Substitutions in a nanobody against a glycosyltransferase

Target glycosyltransferase: MKVSIVVPCFNEEKTVPLFFDEVEKFKGAHEFEYLFIDDGSKDGTLAAIKKLAAAYPYVRFVSFSRNFGKEAALYAGLQASTGDLVTVMDVDLQDPPELLPEMINR

Starting nanobody, numbered sequentially along the chain: QVQLVESGGGLVQAGGSLRLACIASGRTSGIHAMAWFRQAPGKEREFVAAINFVGDSTYYGESVKGRFTISRDNAKNTVYLQMNRLKPEDTAVYFCAADVRLSPSTESAAAYFFWGQGTQVTVSS

Modelled complex:
């Protein structure tokens, strides 16, 4: 089963790689598609996302020219998603990734 | 992408009952919870009830606990709010909302991305 994980980001350059490393632990036998949405970040957030996308073909991104707000980022990510299931996760891991197996098995 | 449509609102006498329905359509695979909120004129939006699609756990605002019941029909992508023993203070526009985040259901309106247009409930004394 393919799971799309939509991740809105704004000025989260250190958090992006930590999010990826943590969430990858819960992949199991499923296919993950990461959709990072850079909402016009001013720091190294886009560079961090591009580094992941270069290393992992299932990491995708959208980058805005300026900050348009979390709702616009979520719309873009949900619209671009291709998974059988889709969910939104904040990049700061306030959403426990342990819930991903539970979502998939429901 | 996702459209939420409420129905079942109307005018009812105090002590009466109404059943609201919210039908989700479109790309519903991202919905992990649905909730009802209400807003009376001049007041802030108030959490009413939520149902988490993982385990069908239900949550209620204190002012409606014991009187209102949220349920869902998985086959129809529909969530219901059964409202019993209605009071004049239950008068409000009732909004259906859907949560696309992985987190457990919450009382915060900010957690819900998709919203319906609302249905008016009026309870006369």
């Amino acid at each position: 089963m393919k799971v799309s994980i939509v991740v809105p980001c704004f000025n989260e350059e250190k958090t992006v790689p930590l999010f990826f490393d943590e969430v990858e632990k819960f992949k199991g036998a499923h296919e993950f598609e990461y959709l990072f949405i850079d909402d016009g970040s001013k720091d190294g957030t886009l560079a961090a996302i591009k580094k992941l996308a270069a290393a992992y073909p299932y990491v995708r991104f959208v980058s805005f020219s300026r900050n348009f707000g979390k709702e616009a980022a979520l719309y873009a990510g949900l619209q671009a998603s291709t998974g059988d299931l889709v969910t939104v996760m904040d990049v700061d891991l306030q959403d426990p990734p342990e819930l991903l197996p539970e979502m998939i098995n429901r | 992408q996702v459209q939420l449509v409420e129905s079942g609102g109307g005018l009812v006498q105090a002590g009466g009952s109404l059943r609201l329905a919210c039908i989700a359509s479109g790309r519903t695979s991202g919905i992990h919870a649905m909730a009802w909120f209400r807003q009376a004129p001049g007041k802030e939006r108030e959490f009413v009830a939520a149902i988490n699609f993982v385990g069908d756990s239900t949550y209620y605002g204190e002012s409606v606990k014991g009187r209102f019941t949220i349920s869902r029909d998985n086959a129809k992508n529909t969530v219901y709010l059964q409202m019993n023993r209605l009071k004049p203070e239950d008068t409000a526009v009732y909004f259906c909302a859907a949560d696309v985040r992985l987190s457990p259901s919450t009382e915060s309106a900010a957690a819900y991305f998709f919203w319906g247009q609302g249905t008016q409930v009026t309870v006369s004394s």

Every structure described here, and every gain, loss or neutral effect, is a computational estimate rather than a measurement.

1. Should V100H be avoided? Prediction: Yes, binding drops relative to the starting design, which is the running best. The binder's Val100, in CDR3, packs against Val88 on a target strand, and their backbones form a hydrogen bond. The histidine variant cannot be placed reliably on the target. A larger, polar ring may fit poorly where a compact hydrophobic side chain lies against the strand.

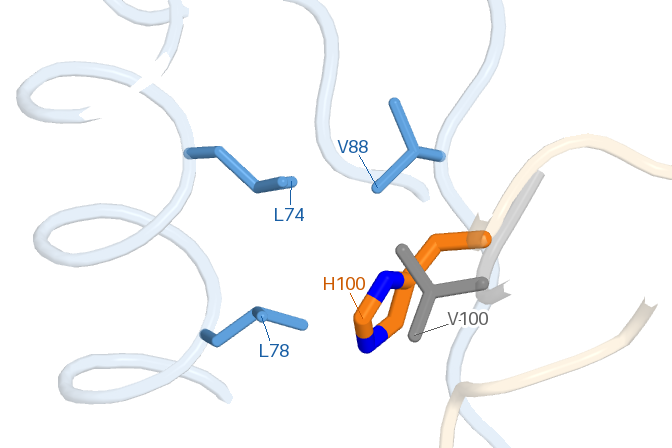
V100H near target Leu74, Leu78 and Val88, with the old side chain in gray, the new one in orange and target residues in blue. In every panel, a dashed line is a polar contact in that particular model; only those that persist from model to model count as bonds in the text.

2. Is P104L a gain, a loss or neutral for binding? Prediction: A loss. Pro104 in CDR3 rests against Leu99 on a target helix, and with leucine the binder's position becomes uncertain. Leucine is also hydrophobic, so proline's compact shape or its stiffening of the loop may be what matters.

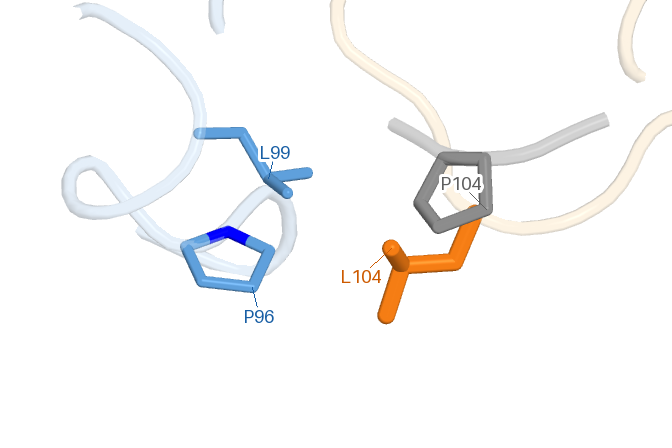
P104L beside target Pro96 and Leu99.

3. Does R101Y compromise recognition of the target? Prediction: Yes, recognition is compromised. Arg101 in CDR3 forms a salt bridge with the target's Asp90, although it also lies near the like-charged Lys70. Tyrosine cannot form that bridge, and the variant yields no dependable complex. In the starting design, the charge pairing may help to hold the loop in place.

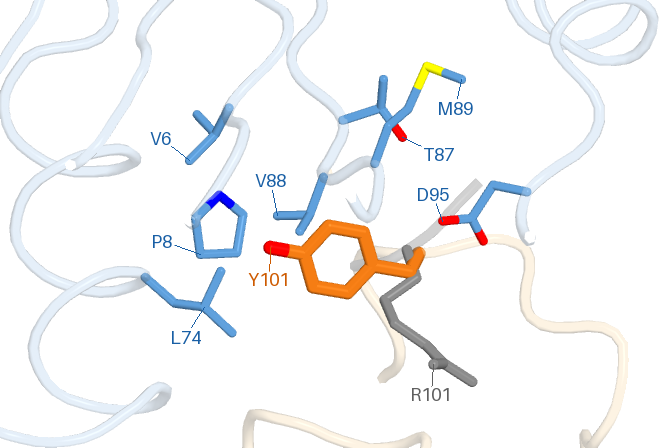
R101Y laid onto the earlier design's pose, near target Leu74, Thr87, Val88, Met89 and Asp95.

4. Should S29A+R101I be avoided? Prediction: Yes, the pair weakens binding. Ser29 in CDR1 only grazes the target's Asp84, Leu85, Val86 and Arg106, and alanine removes its hydroxyl. Isoleucine at 101 gives up the salt bridge to Asp90. The variant has no well-defined placement, and the loss cannot be assigned to either substitution alone.

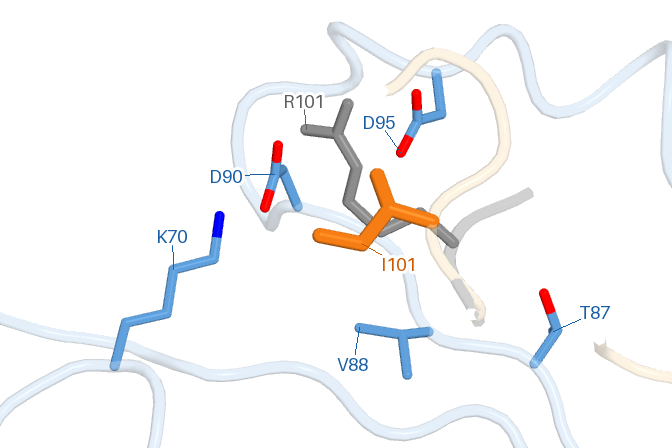
R101I near target Lys70, Thr87, Val88, Asp90 and Asp95.

5. Does V54W count as a gain, a loss or neutral? Prediction: A loss of binding. Val54 in CDR2 packs against Glu102 and Met103 on a target helix. Tryptophan leaves the complex too uncertain to read new contacts from, but its broad ring system may be too bulky for this spot.

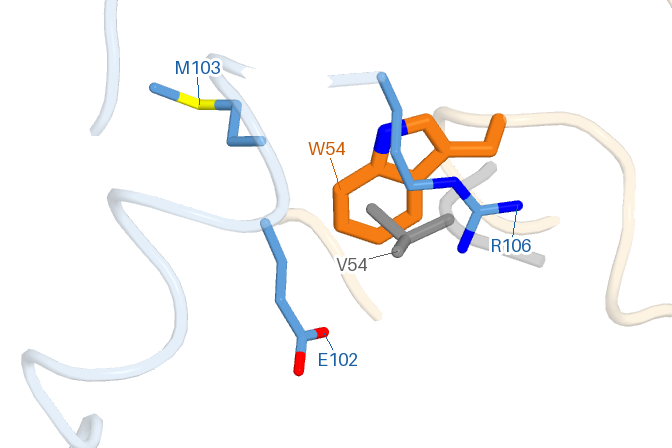
V54W beside target Glu102, Met103 and Arg106.

6. Does R101E impair recognition of the target? Prediction: Yes, recognition suffers. Reversing the charge could relieve repulsion from the target's Lys70, but it also replaces the partner of Asp90 with another acid. No reliable binding arrangement emerges, and repulsion from Asp90 is a plausible cause.

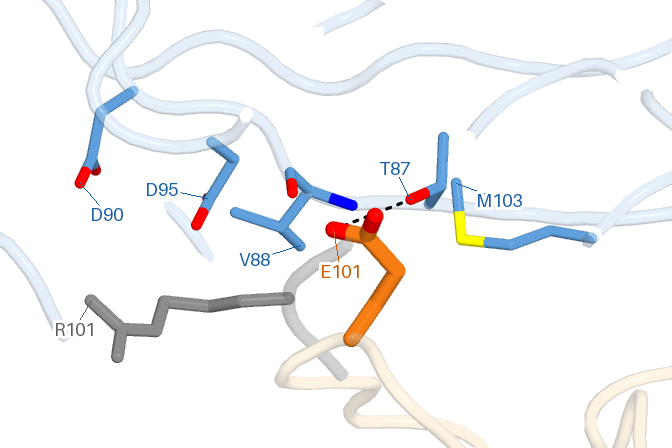
R101E near target Thr87, Val88, Asp90 and Asp95.

7. Is R101W a substitution to avoid? Prediction: Yes, binding falls. Tryptophan offers a large surface for packing but no charge to pair with the target's Asp90, and the binder's placement is again doubtful. In this background, aromatic bulk apparently does not make up for what arginine supplies.

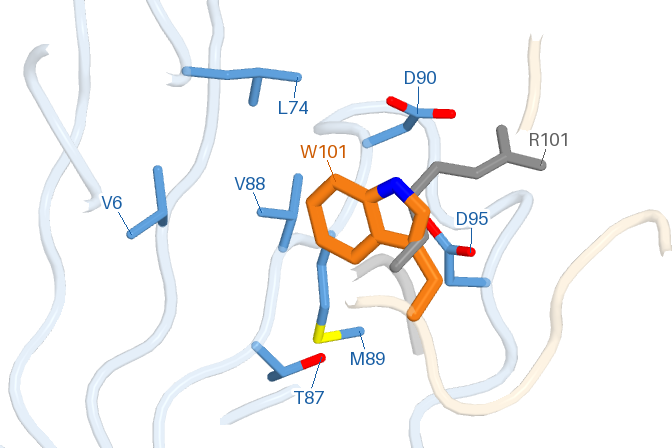
R101W laid onto the earlier design's pose, near target Leu74, Val88, Met89, Asp90 and Asp95.

8. How should R101V be labelled: gain, loss or neutral? Prediction: Loss. Valine is short and uncharged, so it cannot reproduce the salt bridge to the target's Asp90, and no trustworthy complex results. Since small and large replacements both fare poorly in the starting design, size alone seems an unlikely explanation.

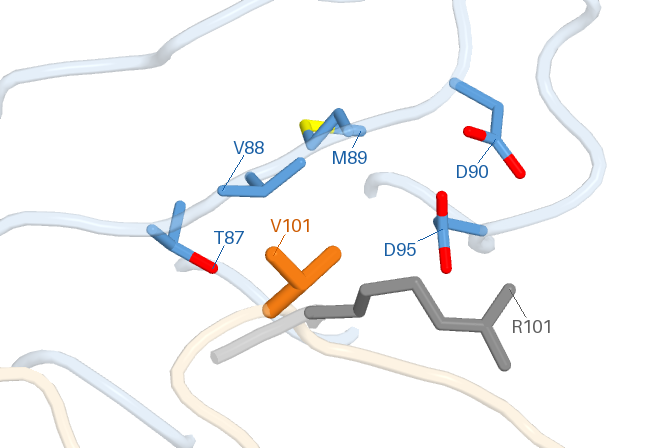
R101V laid onto the earlier design's pose, near target Thr87, Val88, Met89 and Asp90.

9. Does L102Y compromise recognition? Prediction: Yes, recognition is weaker. Leu102 in CDR3 nestles among the target's Met89, Asp95, Leu99, Leu100 and Met103, while its backbone hydrogen-bonds to Thr87 and to the backbone of Val88. The tyrosine variant has no clear position on the target. This mostly hydrophobic pocket probably cannot accommodate a longer, rigid side chain with a polar tip.

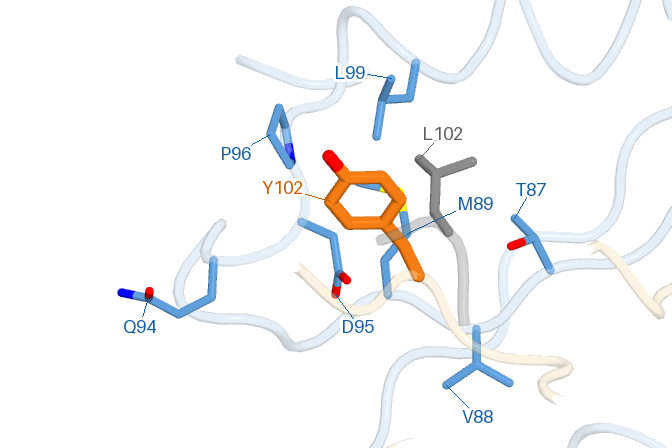
L102Y laid onto the earlier design's pose, near target Thr87, Val88, Met89, Asp95 and Leu99.

10. Should V54N be avoided? Prediction: Not necessarily; it is about neutral, and the starting design remains the running best. Asparagine is polar but much nearer in size than tryptophan to the valine that packs on the target's Glu102 and Met103, which may be why it is tolerated. Its complex is uncertain, however, so contacts cannot confirm this.

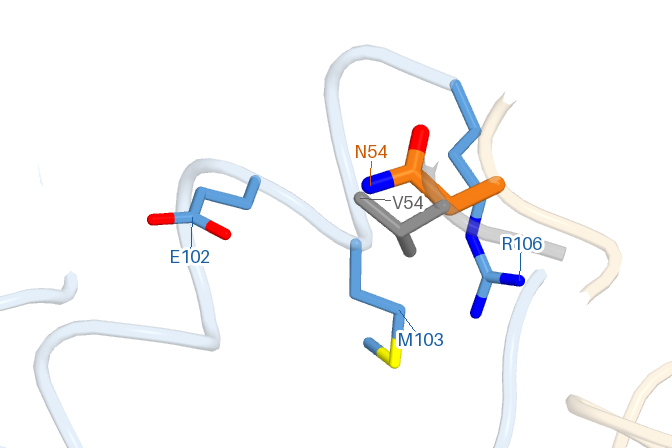
V54N beside target Glu102, Met103 and Arg106.

11. Is S103I a gain, a loss or neutral for binding? Prediction: A loss. Ser103 in CDR3 hydrogen-bonds to Asp95 in a target loop through both its backbone and its side chain. Isoleucine removes the hydroxyl and brings hydrophobic bulk next to the acid. Either change could explain why the variant has no settled placement.

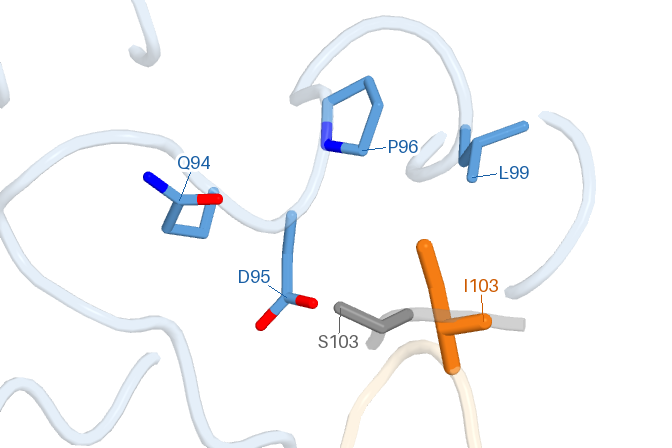
S103I near target Gln94, Asp95, Pro96 and Leu99.

12. Does F113L compromise recognition of the target? Prediction: No, recognition improves, and this variant becomes the running best. Phe113 in CDR3 packs against Glu71, Leu74 and Tyr75 on a target helix. Leucine keeps those contacts and adds a hydrogen bond from its backbone to Tyr75. Elsewhere, the binder's His32 gains a hydrogen bond to the target's Arg106. The smaller side chain may let the loop settle more closely while remaining hydrophobic enough for the helix.

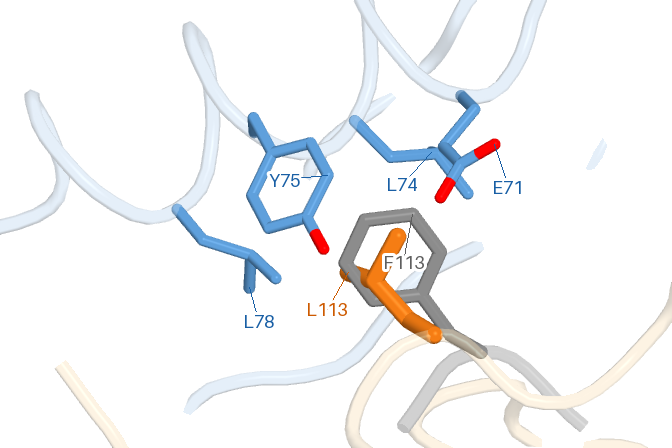
F113L against target Glu71, Leu74, Tyr75 and Leu78.

13. Should V54I be avoided? Prediction: No, it boosts binding and is carried forward with F113L. In the running best, Val54 only brushes the target's Glu102 and Arg106, whereas isoleucine packs against Glu102 and Met103. One extra carbon seems to give enough reach to regain the helix without the bulk of tryptophan.

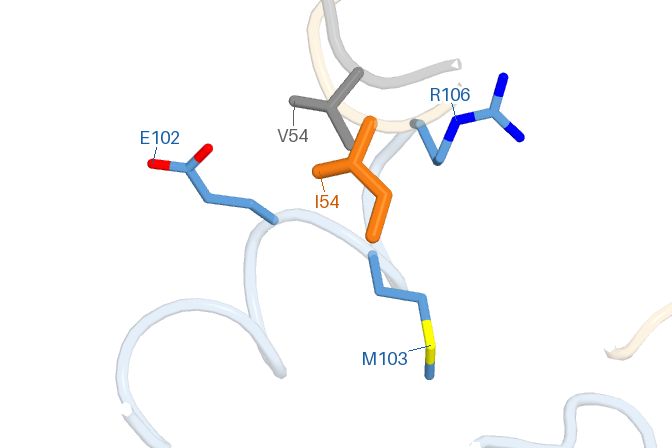
V54I beside target Glu102, Met103 and Arg106.

14. Does S29N+S105R count as a gain, a loss or neutral? Prediction: A gain in binding, and both substitutions join the running best. Ser29 in CDR1 makes only glancing contact with the target's Asp84 and Val86. Asparagine hydrogen-bonds through its side chain to the backbone of Gly83 and Asp84, and its own backbone pairs with that of Val86. In CDR3, Ser105 has no lasting target contact, and arginine only just reaches Gln94. The new hydrogen bonds are a tempting explanation, but neither substitution is tested alone.

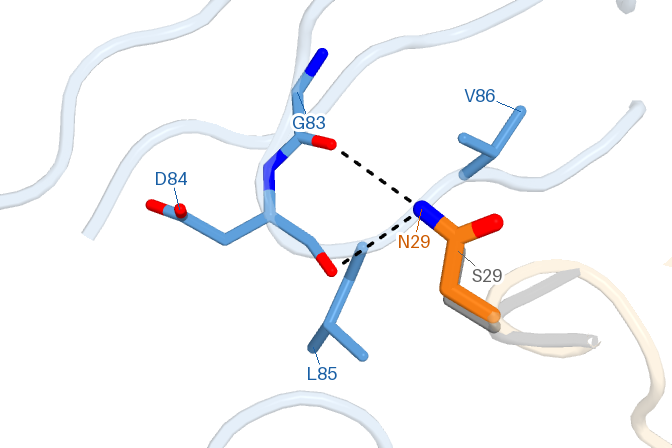
S29N beside target Gly83, Asp84, Leu85 and Val86.

15. Does G55S impair recognition of the target? Prediction: No, recognition is essentially unaffected, and the running best keeps its glycine. Neither residue at this CDR2 position makes steady contact with the target, which probably explains the tolerance. Elsewhere, the binder's Leu113 regains packing on the target's Leu74, a contact that has lapsed in the running best, but with no clear benefit.

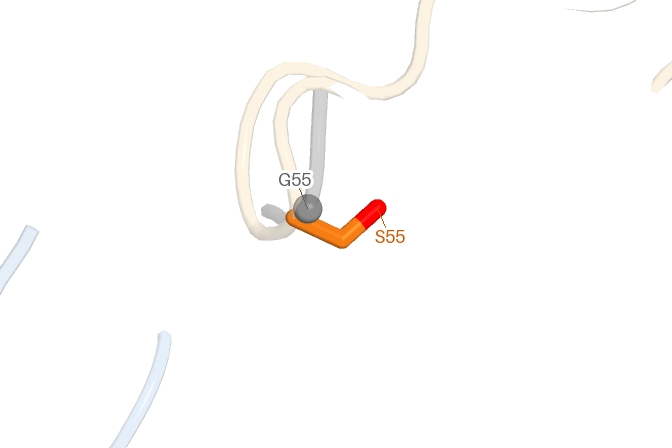
G55S, with no target residue close enough to be drawn.

16. Is H32D a substitution to avoid? Prediction: Yes, binding drops sharply. His32 in CDR1 hydrogen-bonds to the target's Thr87 and to the backbone of Val86, and it packs on Thr87 and Met103. The aspartate variant cannot be positioned reliably. Aspartate lacks the ring and normally cannot donate a side-chain hydrogen bond, so it probably loses both roles while putting a charge against a partly hydrophobic surface.

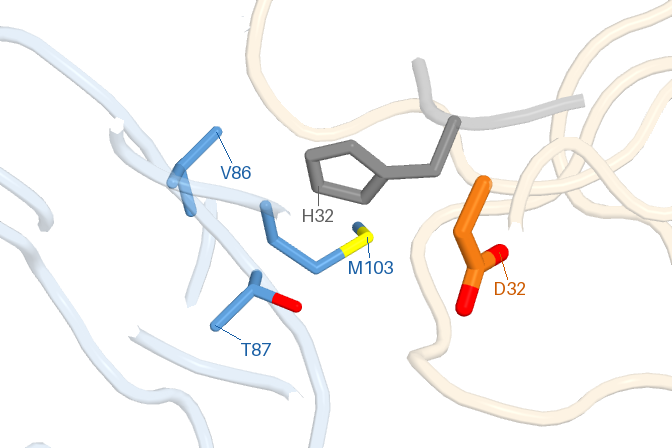
H32D near target Val86, Thr87 and Met103.

17. On the current running best, is R101Y a gain, a loss or neutral? Prediction: A gain, and it is carried forward. Arg101 now packs on the target's Val88 and no longer bridges to Asp90. Tyrosine keeps Val88 and also reaches Leu74. Elsewhere, the binder's Arg105 forms a salt bridge with Asp90 and Leu113 packs on Leu74, while His32 loses its hydrogen bond to Thr87 and Val100 loses contact with Leu78. The same substitution is a predicted loss in trial 3. A plausible difference is that Arg105 can now serve Asp90, leaving position 101 free for hydrophobic packing, although the other intervening substitutions may contribute.

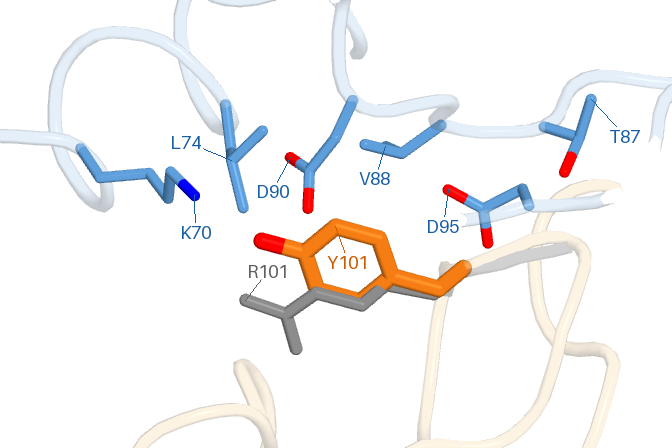
R101Y near target Lys70, Leu74, Val88 and Asp90.

18. Does L102K+F114L compromise recognition? Prediction: Yes, severely, and the running best is unchanged. In CDR3, Leu102 fills the pocket formed by the target's Thr87, Met89, Asp95, Leu99, Leu100 and Met103, while Phe114 packs on Tyr75 and Leu78. The variant gives no credible complex. Burying lysine's charge is likely to be costly, and leucine at 114 may cover less of the helix, but this trial cannot separate the effects.

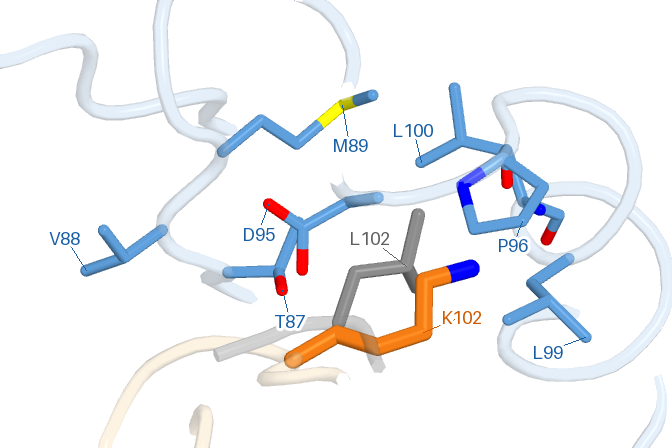
L102K laid onto the earlier design's pose, near target Thr87, Met89, Asp95, Leu99 and Leu100.

The best design overall comes from trial 17 and carries S29N+V54I+R101Y+S105R+F113L. It is predicted to bind far better than the starting design, and its interface is modelled with confidence.

Final nanobody: QVQLVESGGGLVQAGGSLRLACIASGRTNGIHAMAWFRQAPGKEREFVAAINFIGDSTYYGESVKGRFTISRDNAKNTVYLQMNRLKPEDTAVYFCAADVYLSPRTESAAAYLFWGQGTQVTVSS

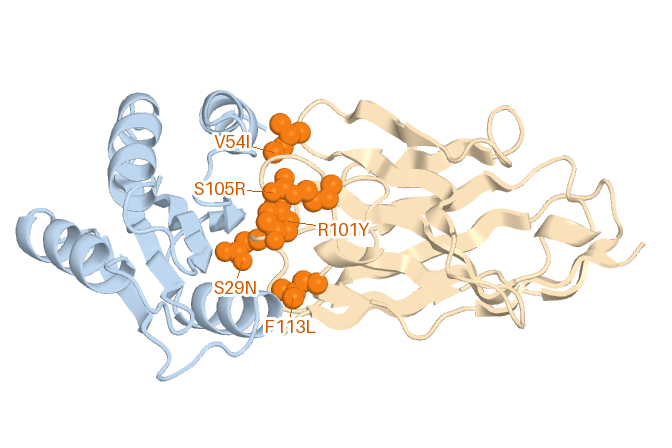
The whole final complex, with the target in pale blue, the binder in pale orange and the side chains that differ from the start as orange spheres.

What does this target want from a binder? The predictions favor backbone pairing along its strand from Val86 to Val88, supplied by the binder's Asn29, Val100 and Leu102. Around that strand, they favor hydrophobic side chains of closely matched size. The binder's Leu102 fills the pocket by Met89, Leu99, Leu100 and Met103, and Ile54 rests on Glu102 and Met103. Its Tyr101, Leu113 and Phe114 cover the helix bearing Leu74, Tyr75 and Leu78.

The favored polar contacts are just as specific. The binder's His32 combines ring packing with a hydrogen bond to the backbone of Val86, while Arg27 and Asn29 bond to the target backbone around Ser81, Gly83 and Asp84. The target's acidic loop is met by a small polar residue at 103 and by Arg105, which in the final design forms salt bridges with Asp90 and Asp95.

The predictions disfavor histidine at binder position 100, tyrosine at 102, tryptophan at 54, aspartate at 32, isoleucine at 103 and leucine in place of Pro104. Lysine at 102 is also suspect, though it is tested only in a pair. Position 101 depends on its surroundings: arginine is preferred in the starting design, and tyrosine is favored in a design where another arginine can reach Asp90.